# Side-chain replacements in a nanobody against a DUF2922 protein

The target is the DUF2922 domain-containing protein from Companilactobacillus.

Target sequence: MKKLQLTFKTAKGQKRNLVLNYVSAELDTPTVRKAMDKIVASQLFEKDTVQLYTKVVGAKYVERTETSLFQEDMAV

Starting nanobody, numbered sequentially along its chain: QLQLVESGGGLVQAGGSLRLSCTASGSTDLMGWFRQGPGKEREFVAYIILDVGLIYYADSVKGRFTISRDNAKNTLYLQMNSLKSEDTAVYYCAAHSEDTPYTRVWGKGTRVTVSS

Co-folded model of the target and the binder:
Amino acid sequence: MKKLQLTFKTAKGQKRNLVLNYVSAELDTPTVRKAMDKIVASQLFEKDTVQLYTKVVGAKYVERTETSLFQEDMAV
Amino acid sequence: QLQLVESGGGLVQAGGSLRLSCTASGSTDLMGWFRQGPGKEREFVAYIILDVGLIYYADSVKGRFTISRDNAKNTLYLQMNSLKSEDTAVYYCAAHSEDTPYTRVWGKGTRVTVSS
């Protein structure tokens, strides 16, 4: 399962991630950048008077893969 | 000037459902719902980025709330199911207008009270 991780700078200069669960086709770079620019321009996301998403830093897809080595039978 | 009008709030028993509406008077490219409970800061609930169809929910409402939009009516909806008392709040519609970047617009809010 892939998640789209968007990384921004806050108004205090710290990095902050916005993680989206993705259910449709993989988005290309221009589309992701456009979405991030809209989030920045909206100024809707604030916590404790600090804007959370003020500067675009990067975006990546993150995928977790598990390979089971063993799992014991669990009797209750 | 972009204006947002919410409706659909009211009193509902726990486990019940409500649908909120927000009609925008002009063009928008990002819309969402926020809420403010008694004695709490305003918190994010859900939003949609219209051009790209990205939808994002706060963890506290995932699986219970659904955001959607009717582009022809310029109206944003929030379907709230399995309501809990902690969902009691004034719900605000918020939007960004592509014509005025770095500007945010809030509605006046609609009150939702969930009784047990």

All structures and changes in binding described here are computed predictions, not experimental observations.

## Leu30 to Ile

Binder Leu30 rests against Ile39 in the target's helix. With Ile here, the design scores level with its parent, the starting nanobody, which is retained. The new side chain cannot be placed reliably, but its similar size and hydrophobicity may explain the tolerance.

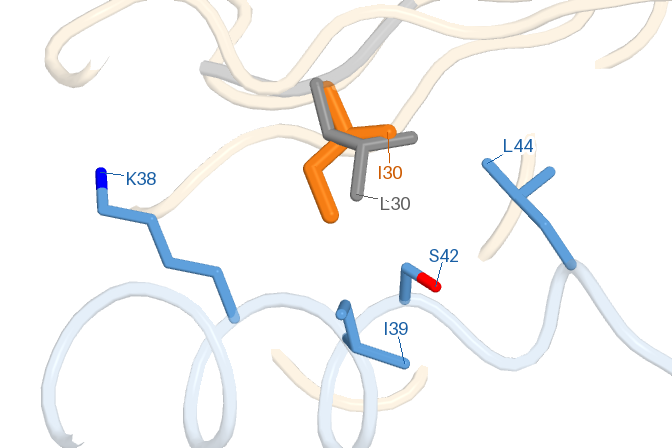
Leu30 to Ile, with the old side chain in gray, the new one in orange and target Lys38, Ile39, Ser42 and Leu44 in blue. These views use one predicted model apiece and draw its polar contacts as dashes; some don't hold up in repeat predictions, and the text doesn't count them.

## Tyr56 to Gln and Thr103 to Asn

Binder Tyr56 lies along the target strand at Leu18, Val19 and Leu20, while Thr103 grazes target Ala41 and Ser42. The double replacement roughly matches the parent and is not kept. Gln56 still meets Leu20 and hydrogen-bonds to the Val19 backbone, perhaps offsetting the lost aromatic packing. Asn103 remains peripheral.

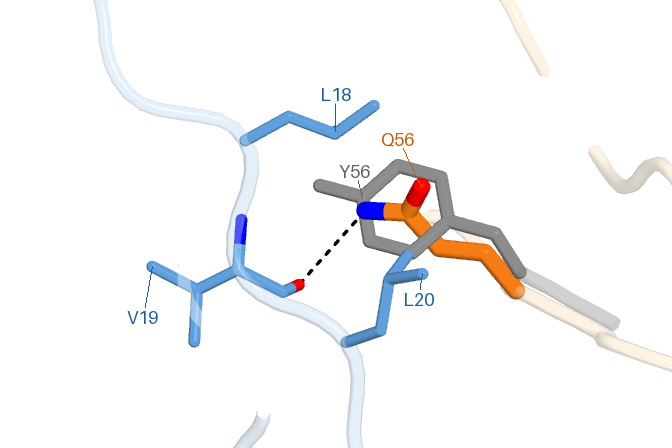
Tyr56 to Gln beside target Leu18, Val19 and Leu20.

## Asp29 to Gln

Binder Asp29 sits against target Lys38 and forms a salt bridge with it. The Gln design underperforms the parent in silico. Its geometry is uncertain, but a neutral amide cannot preserve the charge pairing, which is the likely cost.

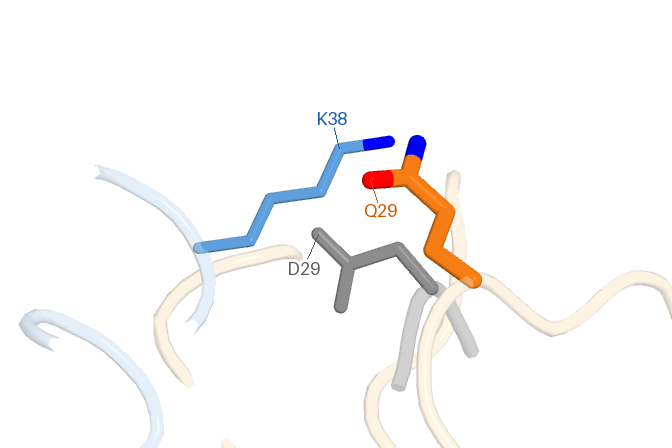
Asp29 to Gln near target Lys38.

## Leu54 to His

Binder Leu54 contacts target Leu20 and Leu27. With His in its place, the design scores below the parent. No dependable arrangement emerges, though a polar imidazole is plausibly a poor partner for two leucines.

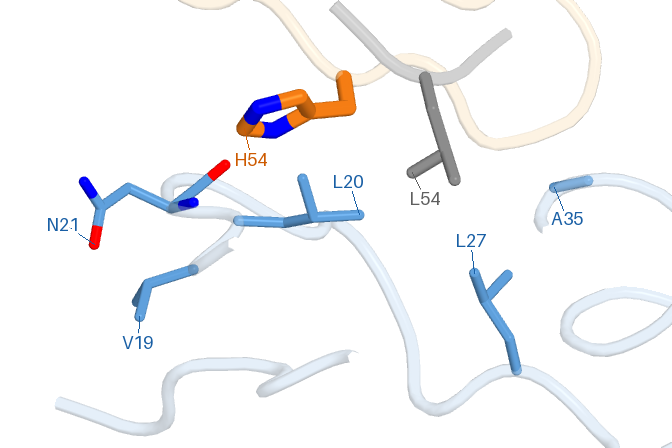
Leu54 to His among target Leu20, Leu27 and Ala35.

## Tyr102 to His

Binder Tyr102 touches target Val40, Ala41 and Gln43, and shares a backbone-to-backbone hydrogen bond with Ala41. The replacement makes little difference, so the parent stays. His102 holds no consistent contact with the target, suggesting that the tyrosine's packing contributes little.

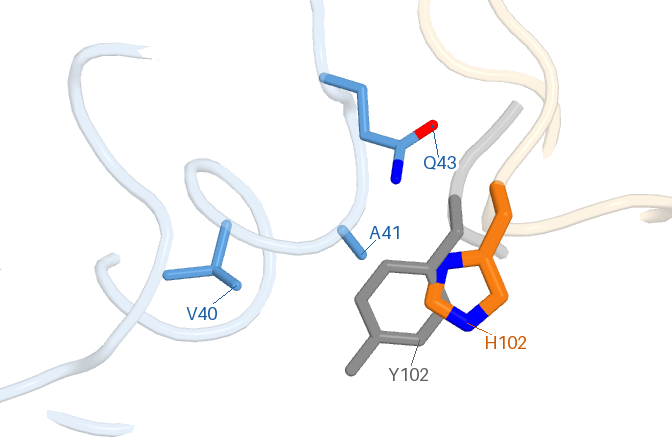
Tyr102 to His near target Val40, Ala41 and Gln43.

## Tyr102 to Ser

Ser removes the binder's ring from beside target Val40, Ala41 and Gln43 altogether. This design ties with the parent, which is kept. Its contacts are unresolved, but tolerance of so small a residue implies that bulk is unnecessary here.

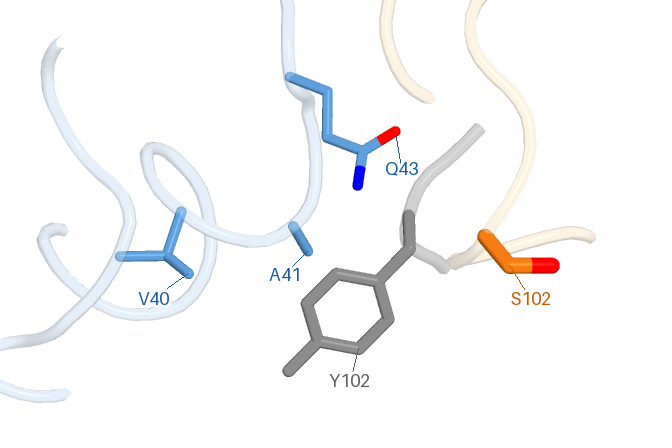
Tyr102 to Ser with target Val40, Ala41 and Gln43.

## Val52 to Asn and Tyr102 to Phe

Binder Val52 touches target Thr31, and Tyr102 lies over the target around Ala41. Together the replacements score below the parent, and neither can be positioned with confidence. Since position 102 accepts more drastic changes, suspicion falls on the polar Asn52, although it is not tested alone.

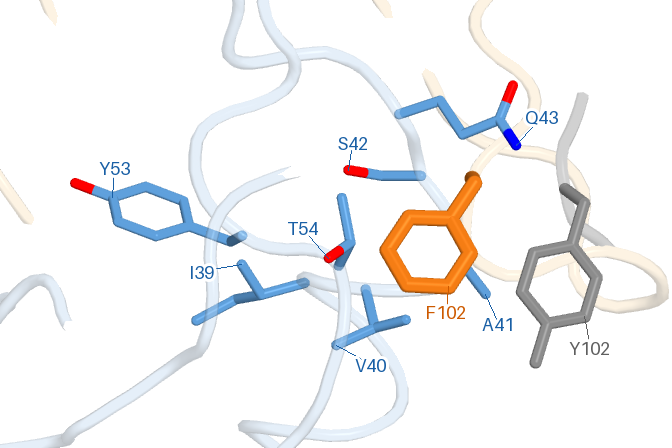
Tyr102 to Phe, overlaid on the parent's pose, near target Val40, Ala41 and Gln43.

## Asp29 to Tyr and Pro101 to Phe

Binder Asp29 pairs with target Lys38, whereas Pro101 only brushes target Ala41. Making both aromatic yields a design that underperforms the parent in silico. The new contacts are unclear; the lost charge, a change in loop shape without proline, or both could be responsible.

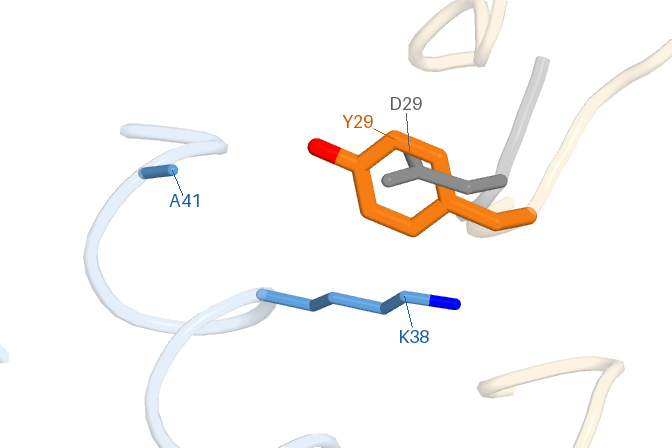
Asp29 to Tyr beside target Lys38 and Ala41.

## Thr103 to Arg

Binder Thr103 makes only glancing contact with target Ala41 and Ser42. Arg scores about the same and is not adopted. Where it settles is uncertain, but a marginal position probably leaves room for a long, charged side chain.

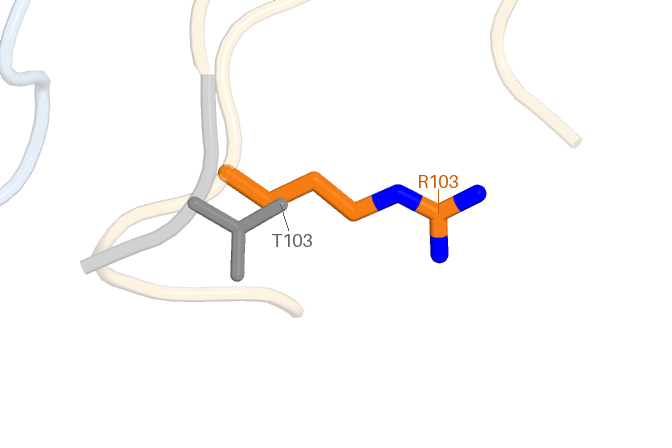
Thr103 to Arg, with no target residue near enough to show.

## Tyr102 to Asn

A small amide replaces the binder ring that meets target Val40, Ala41 and Gln43. The result is on a par with the parent, which remains. Although the model gives no firm placement, Asn joins His and Ser in suggesting that this side chain is dispensable.

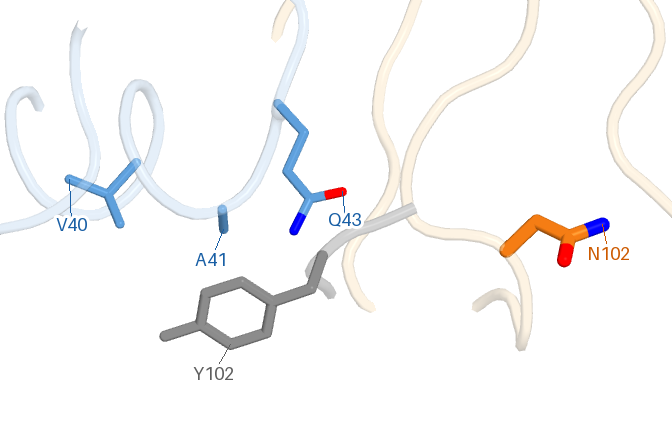
Tyr102 to Asn, superimposed on the parent's pose, with target Val40, Ala41 and Gln43.

## Leu30 to Trp

Binder Leu30, in contact with target Ile39, becomes the much larger Trp. The design scores below the parent. Its structure is uncertain, but since Ile is tolerated, the space against the helix may simply be too small for an indole.

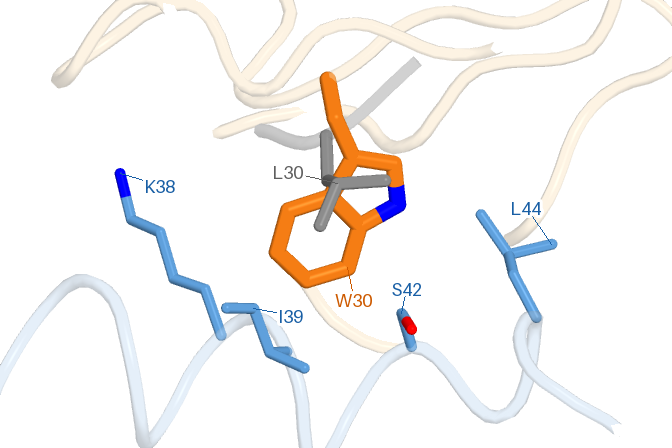
Leu30 to Trp near target Lys38, Ile39, Ser42 and Leu44.

## Leu54 to Pro and Arg104 to Ser

Binder Leu54 meets target Leu20 and Leu27. Binder Arg104 lies against target Gln43 and Leu44, hydrogen-bonds to the Gln43 backbone and forms a salt bridge with Glu46. The pair comes out about even with the parent and is set aside. No reliable contacts explain this: both changes may be harmless, or one may offset the other.

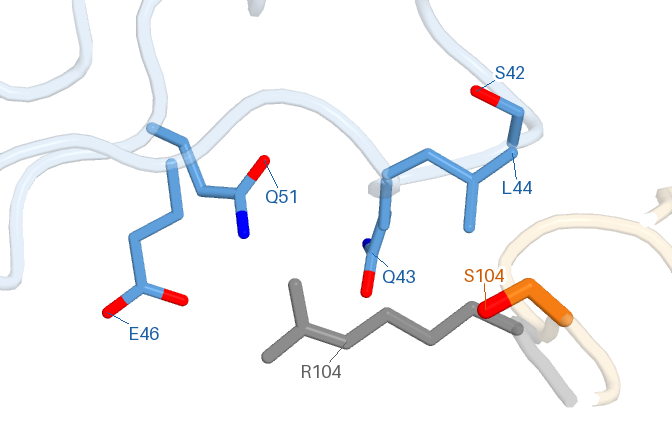
Arg104 to Ser beside target Gln43, Leu44 and Glu46.

## Asp29 to Tyr

Binder Asp29, the salt-bridge partner of target Lys38, now changes to Tyr alone. In silico, the design underperforms the parent. The ring's position is unresolved, but two quite different neutral replacements have each cost something, pointing to the negative charge as the useful feature.

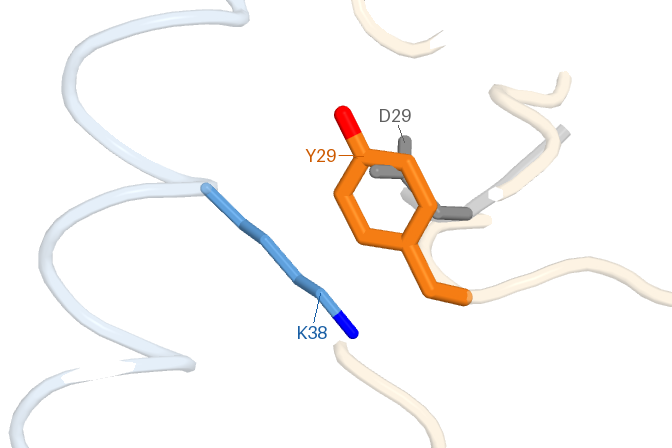
Asp29 to Tyr next to target Lys38.

## Tyr47 to Trp

Binder Tyr47, in the nanobody framework, touches target Phe45. The Trp design outperforms the parent in silico and becomes the new parent. Trp47 keeps Phe45 and also reaches target Leu18, Leu20 and Ile39. The broader ring probably helps by covering a hydrophobic surface shared among strand, helix and loop.

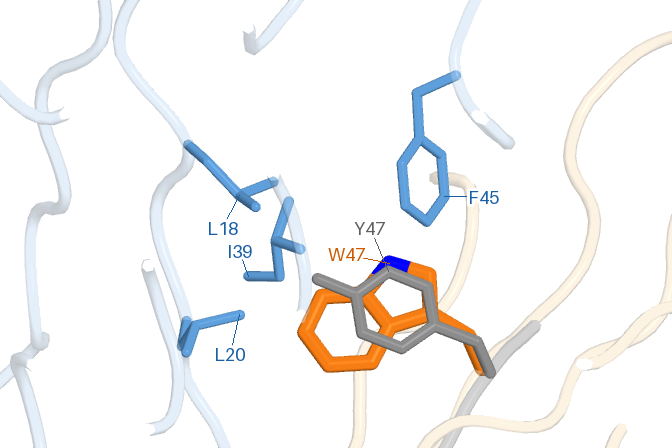
Tyr47 to Trp among target Leu18, Leu20, Ile39 and Phe45.

## Leu54 to Asp

In the Trp47 parent, binder Leu54 still rests on target Leu20 and Leu27. With Asp there, the design scores far below the parent. No trustworthy pose is available, but burying a carboxylate among leucines would strip away its water without supplying a partner. That fits the milder loss with His and the apparent tolerance of nonpolar Pro.

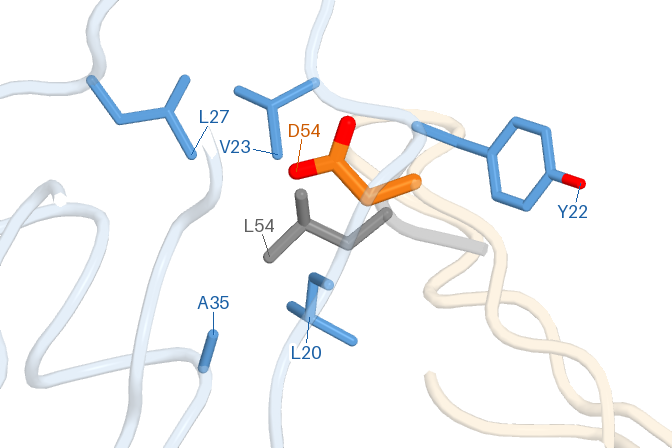
Leu54 to Asp, laid onto the parent's pose, near target Leu20, Val23, Leu27 and Ala35.

## His96 to Tyr

In this parent, binder His96 contacts target Ala41 and Ser42 at the helix end and hydrogen-bonds to the Ala41 backbone. Tyr scores above the parent and is carried forward.

Tyr96 touches the same residues without that hydrogen bond. Elsewhere, binder Leu30 gains target Phe45, and binder Tyr56 gains target Val19. Salt bridges from binder Asp51 to target Lys34 and binder Glu98 to target Lys38 disappear, as does binder Tyr102's contact with target Val40. A shift toward better hydrophobic packing may outweigh these losses, though the contacts do not settle it.

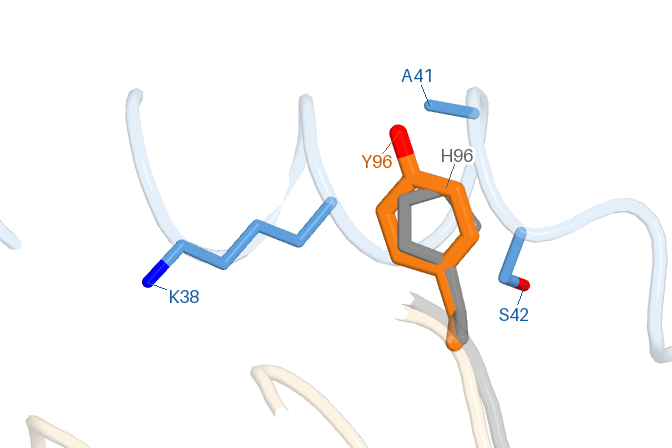
His96 to Tyr against target Lys38, Ala41 and Ser42.

## Ile49 to Leu and Leu54 to Phe

Binder Ile49 lies on target Ala35 and Ile39, and Leu54 now touches target Leu4 and Leu27. The combined design outperforms the parent in silico, so both replacements stay.

Leu49 contacts target Ala35 and Lys38, while Phe54 spreads across target Leu4, Leu20, Val23, Leu27 and Ala35. Binder Val52 and Tyr56 lose touch with target Thr31 and Val19, respectively. Fuller occupation of the hydrophobic pocket by Phe is an attractive explanation, but its contribution cannot be separated from that of Leu49.

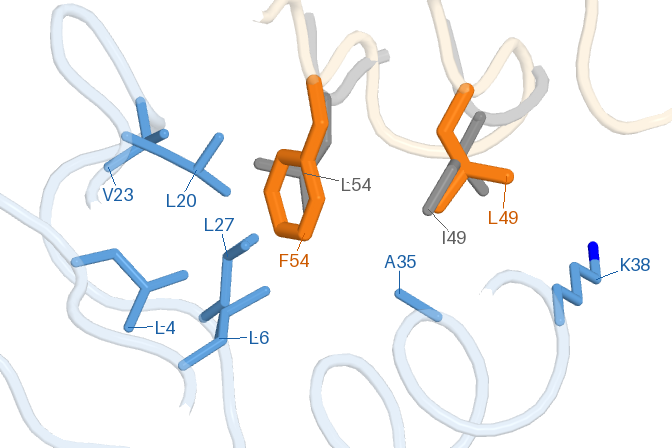
Ile49 to Leu and Leu54 to Phe with target Leu4, Leu20, Val23, Leu27, Ala35 and Lys38.

## Trp47 to Leu and Tyr96 to Lys

Binder Trp47 currently covers target Leu18, Ile39 and Phe45, and Tyr96 sits on target Ala41 and Ser42. Replacing both puts the design far below the parent. Its contacts cannot be assigned, nor the loss apportioned. It probably suffers from giving up two rings that each helped when introduced, and Lys96 may also bring positive charge near target Lys38.

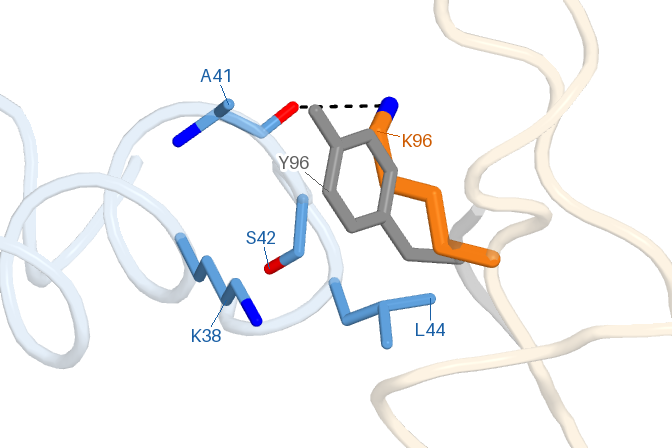
Tyr96 to Lys near target Lys38, Ala41, Ser42 and Leu44.

## Arg104 to Asn

Binder Arg104 leans on target Gln43 and Leu44, hydrogen-bonding to both the backbone and side chain of Gln43. The Asn design scores above the parent and replaces it.

Asn104 hydrogen-bonds to the backbones of target Ser42 and Gln43 and still touches Leu44. Binder Tyr102 regains its backbone hydrogen bond with target Ala41 and its packing against Ala41 and Gln43. Meanwhile, binder Trp47 loses target Ile39, and binder Ala94 loses target Leu44. The shorter amide may let the binder loop settle closer to the target backbone.

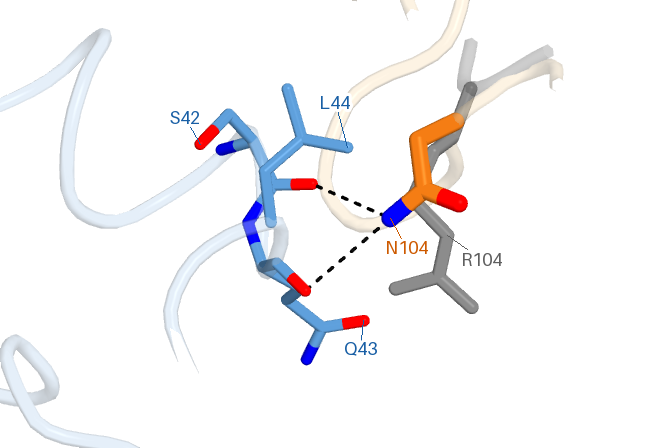
Arg104 to Asn beside target Ser42, Gln43 and Leu44.

## The resulting nanobody

The best design carries Tyr47 to Trp, Ile49 to Leu, Leu54 to Phe, His96 to Tyr and Arg104 to Asn. It scores far above the starting nanobody, and its interface is predicted with confidence.

Final sequence: QLQLVESGGGLVQAGGSLRLSCTASGSTDLMGWFRQGPGKEREFVAWILLDVGFIYYADSVKGRFTISRDNAKNTLYLQMNSLKSEDTAVYYCAAYSEDTPYTNVWGKGTRVTVSS

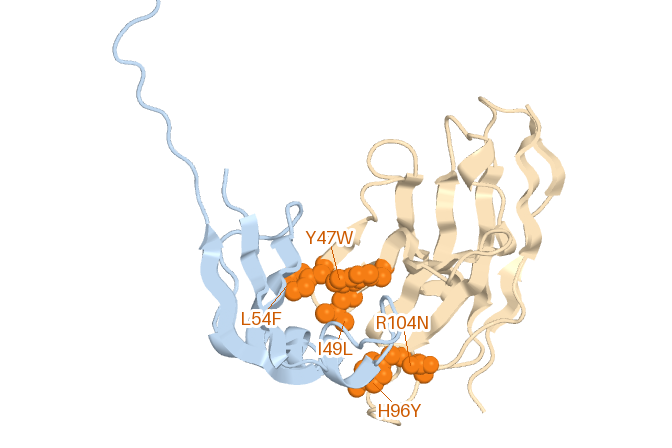
The final complex, with the target in pale blue, the binder in pale orange and the changed side chains as orange spheres.

## What this target wants from a binder

The predictions favor aromatic side chains where the target offers room for them: binder Trp47 over target Leu18 and Phe45, and binder Tyr96 against target Lys38, Ala41 and Ser42. They also favor binder Leu49 and Phe54 as a pair, with the ring among target Leu4, Leu20, Val23, Leu27 and Ala35. Binder position 30, next to target Ile39, appears better suited to a medium aliphatic residue. Binder Phe34 and Trp106 contact target Leu44 in both the starting and final models, but their importance is untested.

Among polar residues, the predictions favor Asp at binder position 29, opposite target Lys38, and Asn at 104, bonded to the target backbone at Ser42 and Gln43. Binder positions 102 and 103 accept varied side chains, and 56 accepts Gln alongside Asn103, so a modelled contact need not be an essential one.

The binder changes to avoid, by these predictions, are removing the charge at 29, placing Trp at 30, putting polar or especially acidic residues at 54, and stripping the rings from 47 and 96 together.